Designing a nanobody against an acyl carrier protein

The target was an acyl carrier protein from Enterobacterales, with this sequence: MVDKIEARIFELVAPYNGRSWLTFKKPILTGDSSLNHTMKMDEQEAMDLLDEIFTEFHLEHDALDFSTYFPGSKTQSKPLTINMLIESAKAGRWLY

The starting nanobody, numbered sequentially rather than by an antibody convention, was: EVQLVESGGGLVQPGGSLRLSCAASGVDVSNYGMGWFRQAPGKGREFVATHVIDGGEGRTNYADSVKGRFTISRDNAGNSVYLQMNSLRAEDTAVYYCLFARVSNGRWRDSDSYWGQGTQVTVSS

In silico complex, binder last:
Amino acid sequence: MVDKIEARIFELVAPYNGRSWLTFKKPILTGDSSLNHTMKMDEQEAMDLLDEIFTEFHLEHDALDFSTYFPGSKTQSKPLTINMLIESAKAGRWLY
Amino acid sequence: EVQLVESGGGLVQPGGSLRLSCAASGVDVSNYGMGWFRQAPGKGREFVATHVIDGGEGRTNYADSVKGRFTISRDNAGNSVYLQMNSLRAEDTAVYYCLFARVSNGRWRDSDSYWGQGTQVTVSS
């Protein structure tokens, strides 16, 4: 089963899966879920999680352009999906 | 020690009213979202009403089943949240819980949240 990396990434992501203030429900996380759109993590949470993942999987921290996903304005941002993290961890480098 | 104390529950006839209060101590919750949730026997805990501060503005949301009948309000000076419940129905019977939690980007932060012990509301003819 290829899924040791996948399982570990879901384990690292899970503590950041918050509840909607509107419905009080957690999203069900899949590989298509995103840190910024599905989970709506704030910037500090996202930086902390990405730093943790990149450190554990030995990815280059400055390979990811954070502003692509968390631009700080109302402009549309690219989703940062859990699959992107899984595939990059498998590759040993940030792929996106 | 952080404590949330609900009060105001009780037995009431259908069509009646109750006002629930929840007071926090041991923490400054002025920047927290506040909410009321309920759990009927044999069911999961369900959302009732929330009040959050977003961009300096108070915003509220209600479950469809209580909209127009229940009103949430808060008193930051007293670290308190209230739920005015009017036109009560038998299906409103439940244990009501208050929640104080930090909210960012439309999400409650589980790691910075507190729940009350609950107060029983019974609506019975």

All structures were computed rather than measured, as was every verdict on whether a change strengthened, weakened or maintained binding.

1. The first trial made L99->K + G106->V in the binder's CDR3 loop. The starting design, which served as the current lead, could not be placed reliably on the target, so neither old residue had known contacts. The result was a predicted loss, and the variant's position was just as uncertain. Lysine put a charge where a hydrophobic side chain had been, and valine restricted a backbone that glycine had left flexible. Either could have been costly, but the trial did not separate them.

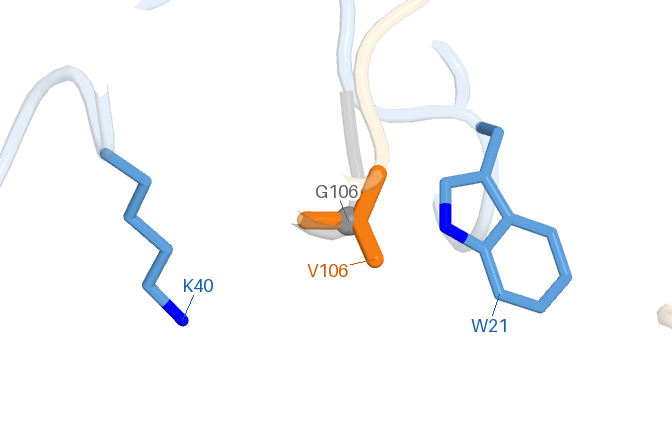
The G106->V change is shown with target W21 and K40, with the old side chain in gray, the new one in orange and target residues in blue. In every panel, a dashed line is a polar contact in that particular model; the text counts only contacts that most of the models share.

2. N105->Q + R109->K altered two polar CDR3 residues, neither with an established partner on the target. This variant ranked worse than the current lead, and again no dependable binding mode emerged. Both changes were conservative: glutamine carries asparagine's amide on a longer chain, and lysine keeps arginine's charge while offering fewer hydrogen bonds. Reach or geometry may have mattered, but there were no contacts to test that idea against.

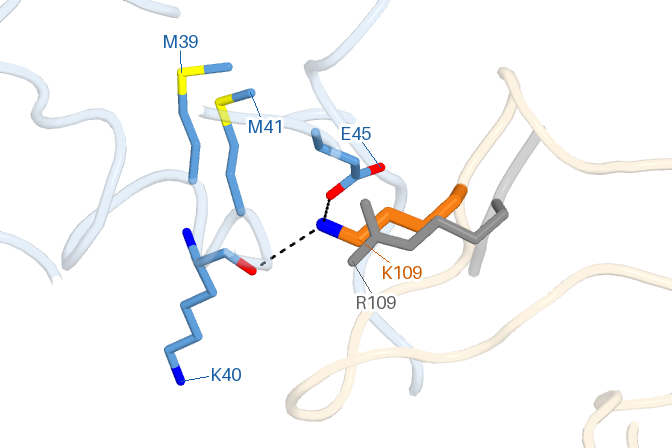
Binder R109->K is shown with target M39, K40, M41 and E45.

3. W108->P + R109->D replaced neighboring CDR3 residues whose contacts were likewise unknown. Predicted binding was reduced, and the complex remained ill defined. Proline removed both a large aromatic surface and a backbone hydrogen-bond donor, while aspartate reversed the charge next door. With two such drastic changes made together, neither could be assigned the loss.

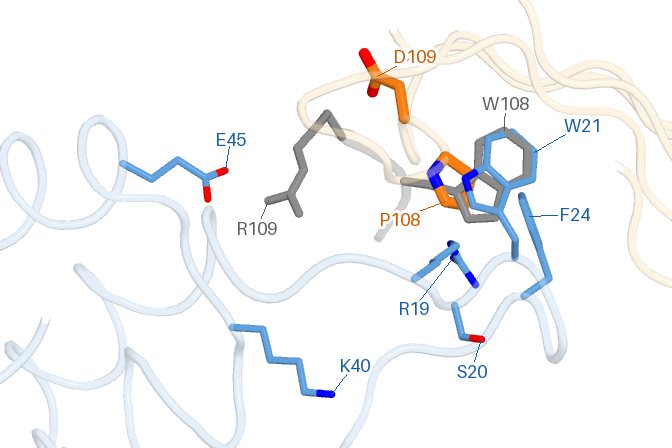
Binder W108->P + R109->D is shown with target R19, S20, W21, F24, K40 and E45.

4. R107->E reversed a single charge in CDR3, where the arginine could not yet be paired with any target residue. It produced a predicted loss, still without a trustworthy arrangement of the two proteins. Because the change stood alone, the result suggested that this position preferred a long, positive side chain to an acidic one, though it did not reveal why.

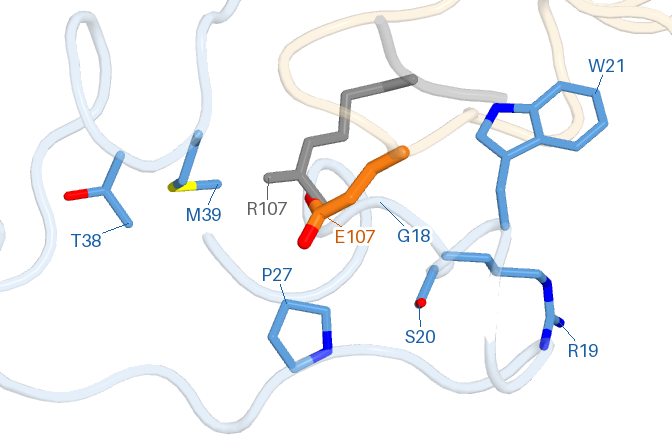
Binder R107->E is shown with target residues including R19, W21 and M39.

5. R109->K + D110->S changed an adjacent basic and acidic pair in CDR3, both without identifiable contacts. Predicted binding was essentially unchanged, so the starting design remained the current lead. The variant could not be positioned reliably either. A tie between two poorly defined complexes was weak evidence about whether either side chain could be spared.

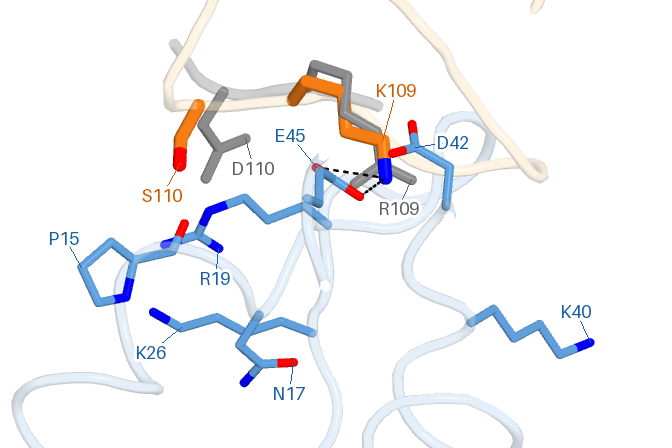
Binder R109->K + D110->S is shown with target residues including R19, K26, D42 and E45.

6. S104->A + R107->Q was tried next, at two CDR3 positions with no defined contacts in the current lead. The pair ranked worse, and the binding mode stayed unresolved. Alanine removed a hydroxyl, and glutamine removed a positive charge. The loss agreed with the preference for arginine at 107 suggested by trial 4, but the missing hydroxyl could also have contributed.

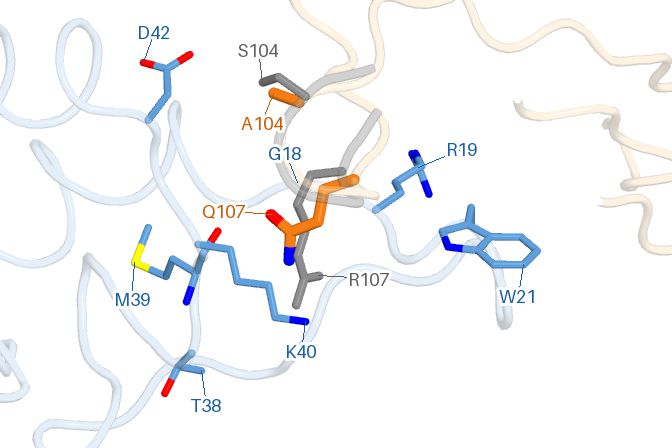
Binder S104->A + R107->Q is shown with target residues including W21, M39, K40 and D42.

7. V103->L lengthened a hydrophobic CDR3 side chain that had no assignable partner. The ranking stayed about level, and the change was not kept. In the variant's model, the leucine only grazed target W21. An aliphatic chain suits a tryptophan ring, but so slight a contact apparently added little in this background.

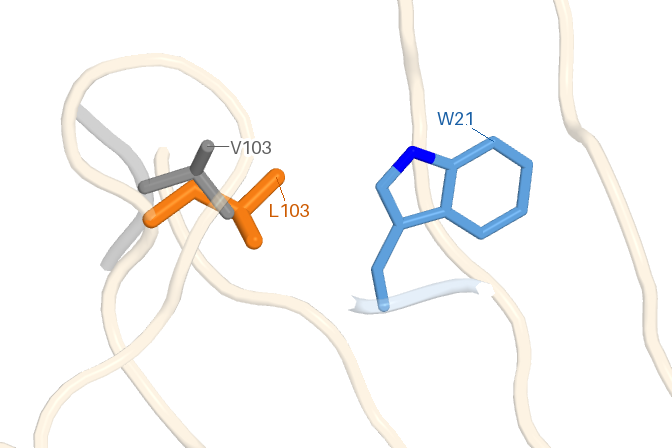
Binder V103->L is shown with target W21.

8. S104->D put a negative charge in place of the CDR3 serine, whose surroundings on the target were still undetermined. The outcome was a predicted loss, with no reliable placement of the binder. As in trial 6, a design lacking this serine fared worse, and here the change was isolated. A small, neutral hydroxyl seemed preferable to a carboxylate, although no contacts were available to explain it.

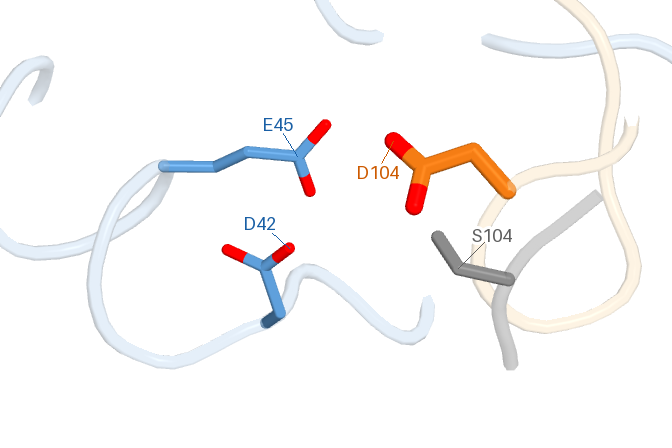
Binder S104->D is shown with target D42 and E45.

9. T50->S + E57->G changed two CDR2 residues, neither of which had known contacts. Predicted binding improved, and this variant became the current lead. The binder now had a defined position on the target, yet neither S50 nor G57 touched it consistently, so direct contacts did not explain the gain. Serine removed a methyl group, while glycine removed a charge and freed the backbone. Together or singly, they may have let the binder's loops settle into a better shape.

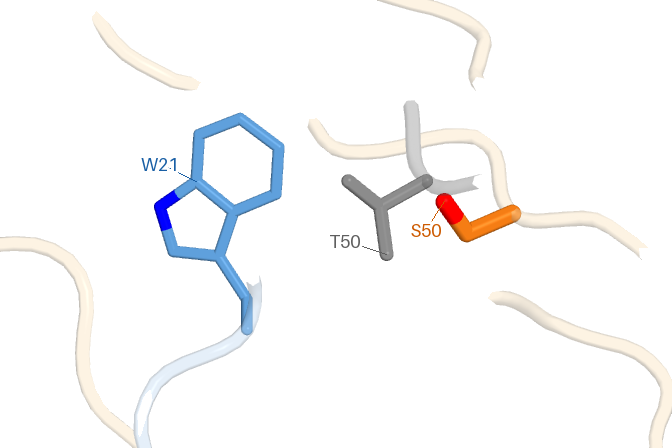
Binder T50->S is shown with target W21.

10. R59->Y + G106->E was made on this new lead. R59, in CDR2, had no consistent contact with the target, whereas the backbone of G106, in CDR3, hydrogen-bonded to the backbone of target W21. The pair gave a predicted gain and was carried forward. E106 kept the same bond, and Y59 made no regular contact, leaving the gain unexplained by the contacts and attributable to neither change alone. A backbone bond can survive a change of side chain, and position 106 evidently did not require glycine. The valine tried there in trial 1 had been paired with L99->K, so it offered no clean comparison.

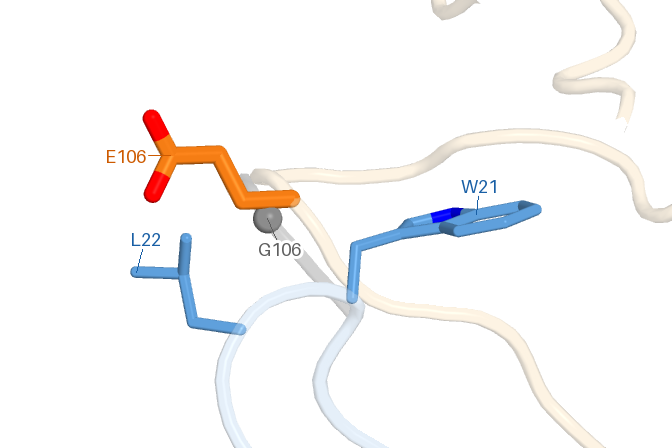
Binder G106->E is shown with target W21 and L22.

11. W108->Y exchanged one aromatic residue for another in CDR3. The tryptophan had rested against target R19, S20, W21 and F24, and had formed a backbone-to-backbone hydrogen bond with R19. The variant ranked better and took over as the current lead. Tyrosine preserved that bond and the packing against R19, W21 and F24, but no longer lay against S20. The smaller ring probably fitted this stretch of target loop more comfortably while still supplying an aromatic face. In hindsight, the proline of trial 3 would have offered neither that face nor a backbone NH.

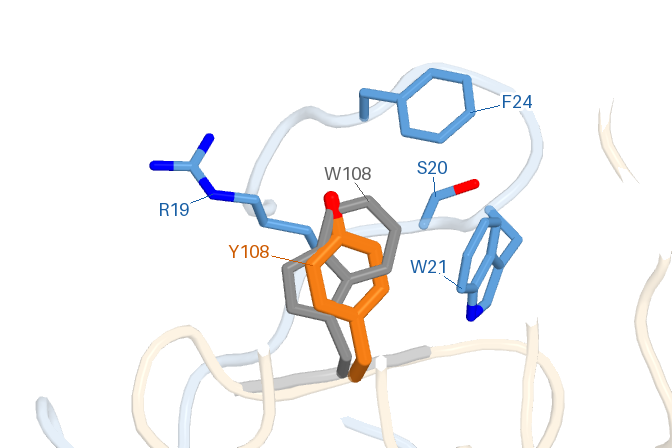
Binder W108->Y is shown with target R19, S20, W21 and F24.

12. V103->L was tried again, now in a design where the valine sat against target W21. This time there was a predicted gain, and the leucine was kept. L103 also packed against W21, and elsewhere in CDR3 binder L99 gained contact with target F24. The longer side chain may have adjusted how the loop sat across these aromatic residues. Since the same change had made no real difference in trial 7, its value seemed to depend on the rest of the interface being in place.

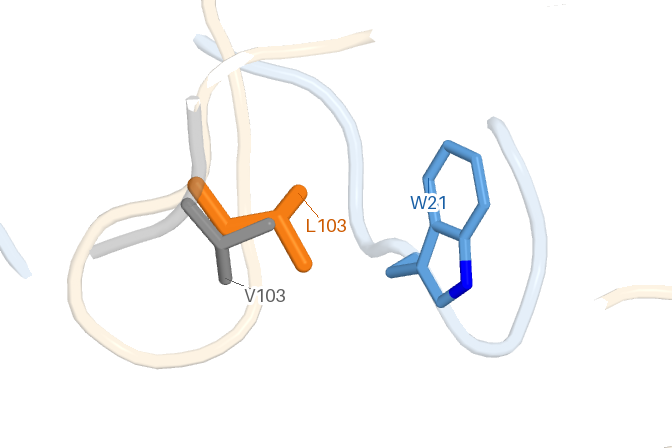
Binder V103->L is shown with target W21.

13. S104->H replaced the CDR3 serine, which in the current lead hydrogen-bonded to target D42. Predicted binding was sharply reduced, and the change was dropped. Histidine still bonded to D42 and also pressed against target E45, while binder N105 came to lie against D42. However, binder L99 lost its contact with target F24. The bulky ring probably shifted the loop, so that the added contacts came at the expense of hydrophobic packing. A need for a small hydrogen-bond donor would also fit the earlier trials, since alanine could not make the bond and aspartate would be repelled by D42.

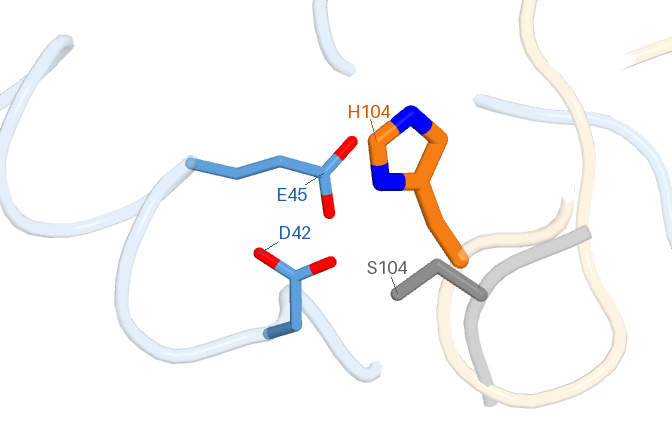
Binder S104->H is shown with target D42 and E45.

14. L103->V + D110->A shortened two CDR3 side chains. L103 had been lying against target W21, and D110 had formed salt bridges with target R19 and K26. A large predicted loss followed, and the binder could no longer be placed with confidence. Returning to valine presumably gave up the benefit seen in trial 12, but earlier leads had held a defined position with valine there. Losing the salt bridges was therefore the likelier main cause, though this pair could not establish it.

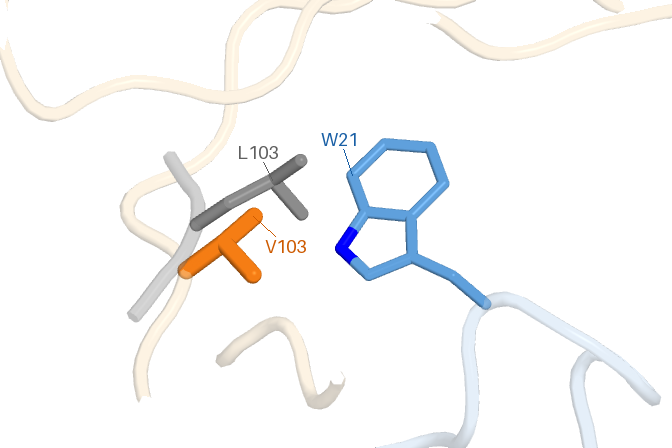
Binder L103->V is shown with target W21.

15. D110->S changed only the aspartate that bridged target R19 and K26. The variant ranked far worse than the current lead and lost its well-defined binding mode. Serine can form hydrogen bonds, but it is shorter and uncharged, so it probably could not hold the basic pair as a carboxylate did. The same change had seemed harmless alongside R109->K in trial 5, perhaps because that lead had no settled interface to lose.

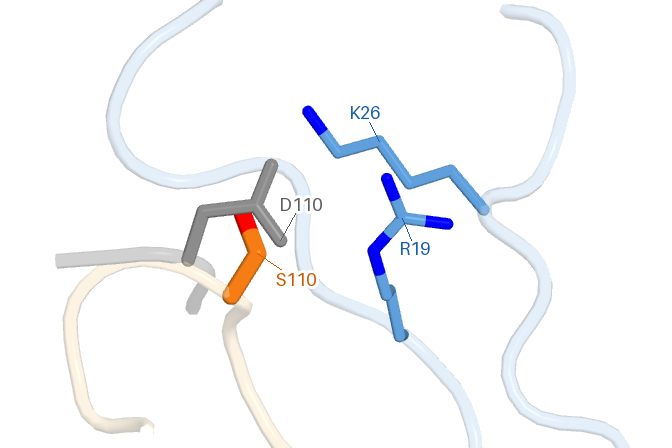
Binder D110->S is shown with target R19 and K26, with the variant laid onto the current lead's pose.

16. D110->I put a branched hydrophobic side chain in place of the same salt-bridging aspartate. Predicted binding was again greatly reduced, and no dependable complex was obtained. Isoleucine offered nonpolar surface but nothing to balance the charges of target R19 and K26. With alanine, serine and isoleucine all appearing in large losses from this lead, the simplest inference was that the interface relied on a negative charge at 110.

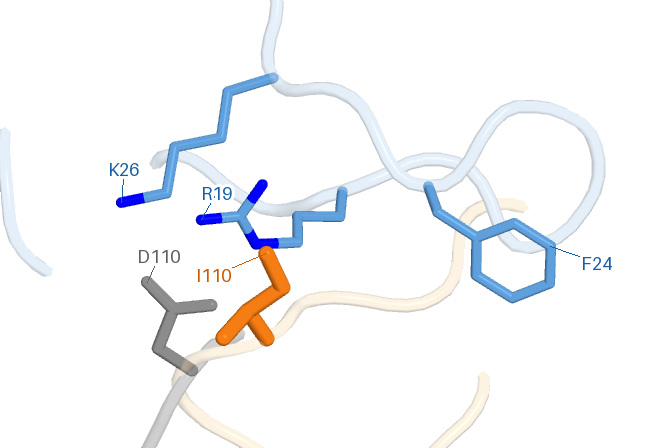
Binder D110->I is shown with target R19, F24 and K26, with the variant laid onto the current lead's pose.

The best design overall came from trial 12 and carried T50->S + E57->G + R59->Y + V103->L + G106->E + W108->Y. It ranked far better than the start, and its interface was predicted with confidence.

Its sequence was: EVQLVESGGGLVQPGGSLRLSCAASGVDVSNYGMGWFRQAPGKGREFVASHVIDGGGGYTNYADSVKGRFTISRDNAGNSVYLQMNSLRAEDTAVYYCLFARLSNERYRDSDSYWGQGTQVTVSS

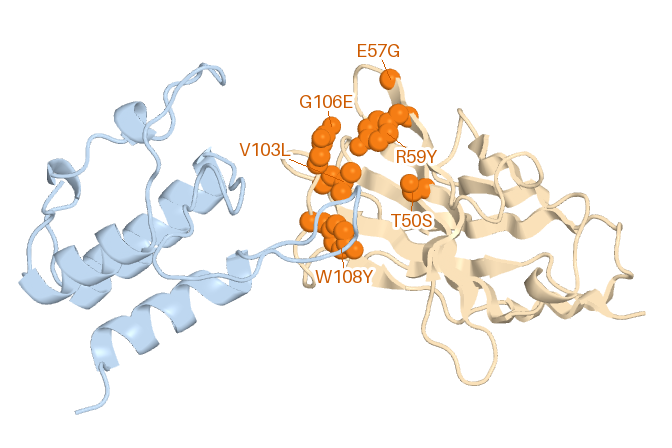
The whole final complex is shown with the target in pale blue, the binder in pale orange and the side chains that differ from the start as orange spheres.

The predictions favored a binder that surrounded the target's loop residues W21 and F24 with mostly hydrophobic side chains. In the final model, binder S50, V52, A101 and L103 met W21, framework residues F37 and F47 met F24, and L99 and Y108 touched both. Leucine was preferred to valine at 103 once the interface had formed, and tyrosine to tryptophan at 108. The backbones of binder E106 and Y108 bonded to those of target W21 and R19, respectively.

Around this core, the models favored matched polar groups. Binder D110 supplied an acid for target R19 and K26, and S104 a small hydroxyl for target D42. Binder R107 and R109 both formed salt bridges with E45 on a target helix. R107 also hydrogen-bonded to the backbone of target M39 and K40, N105 bonded to the backbone of K40, and R109 lay against target Y16.

The predictions argued most strongly against removing the charge at binder position 110 or putting a bulky ring at 104, and also against an acid at 104 or 107. Lysine at 99, proline at 108 and aspartate at 109 looked poorly suited to this interface, but each was tested only as part of a pair.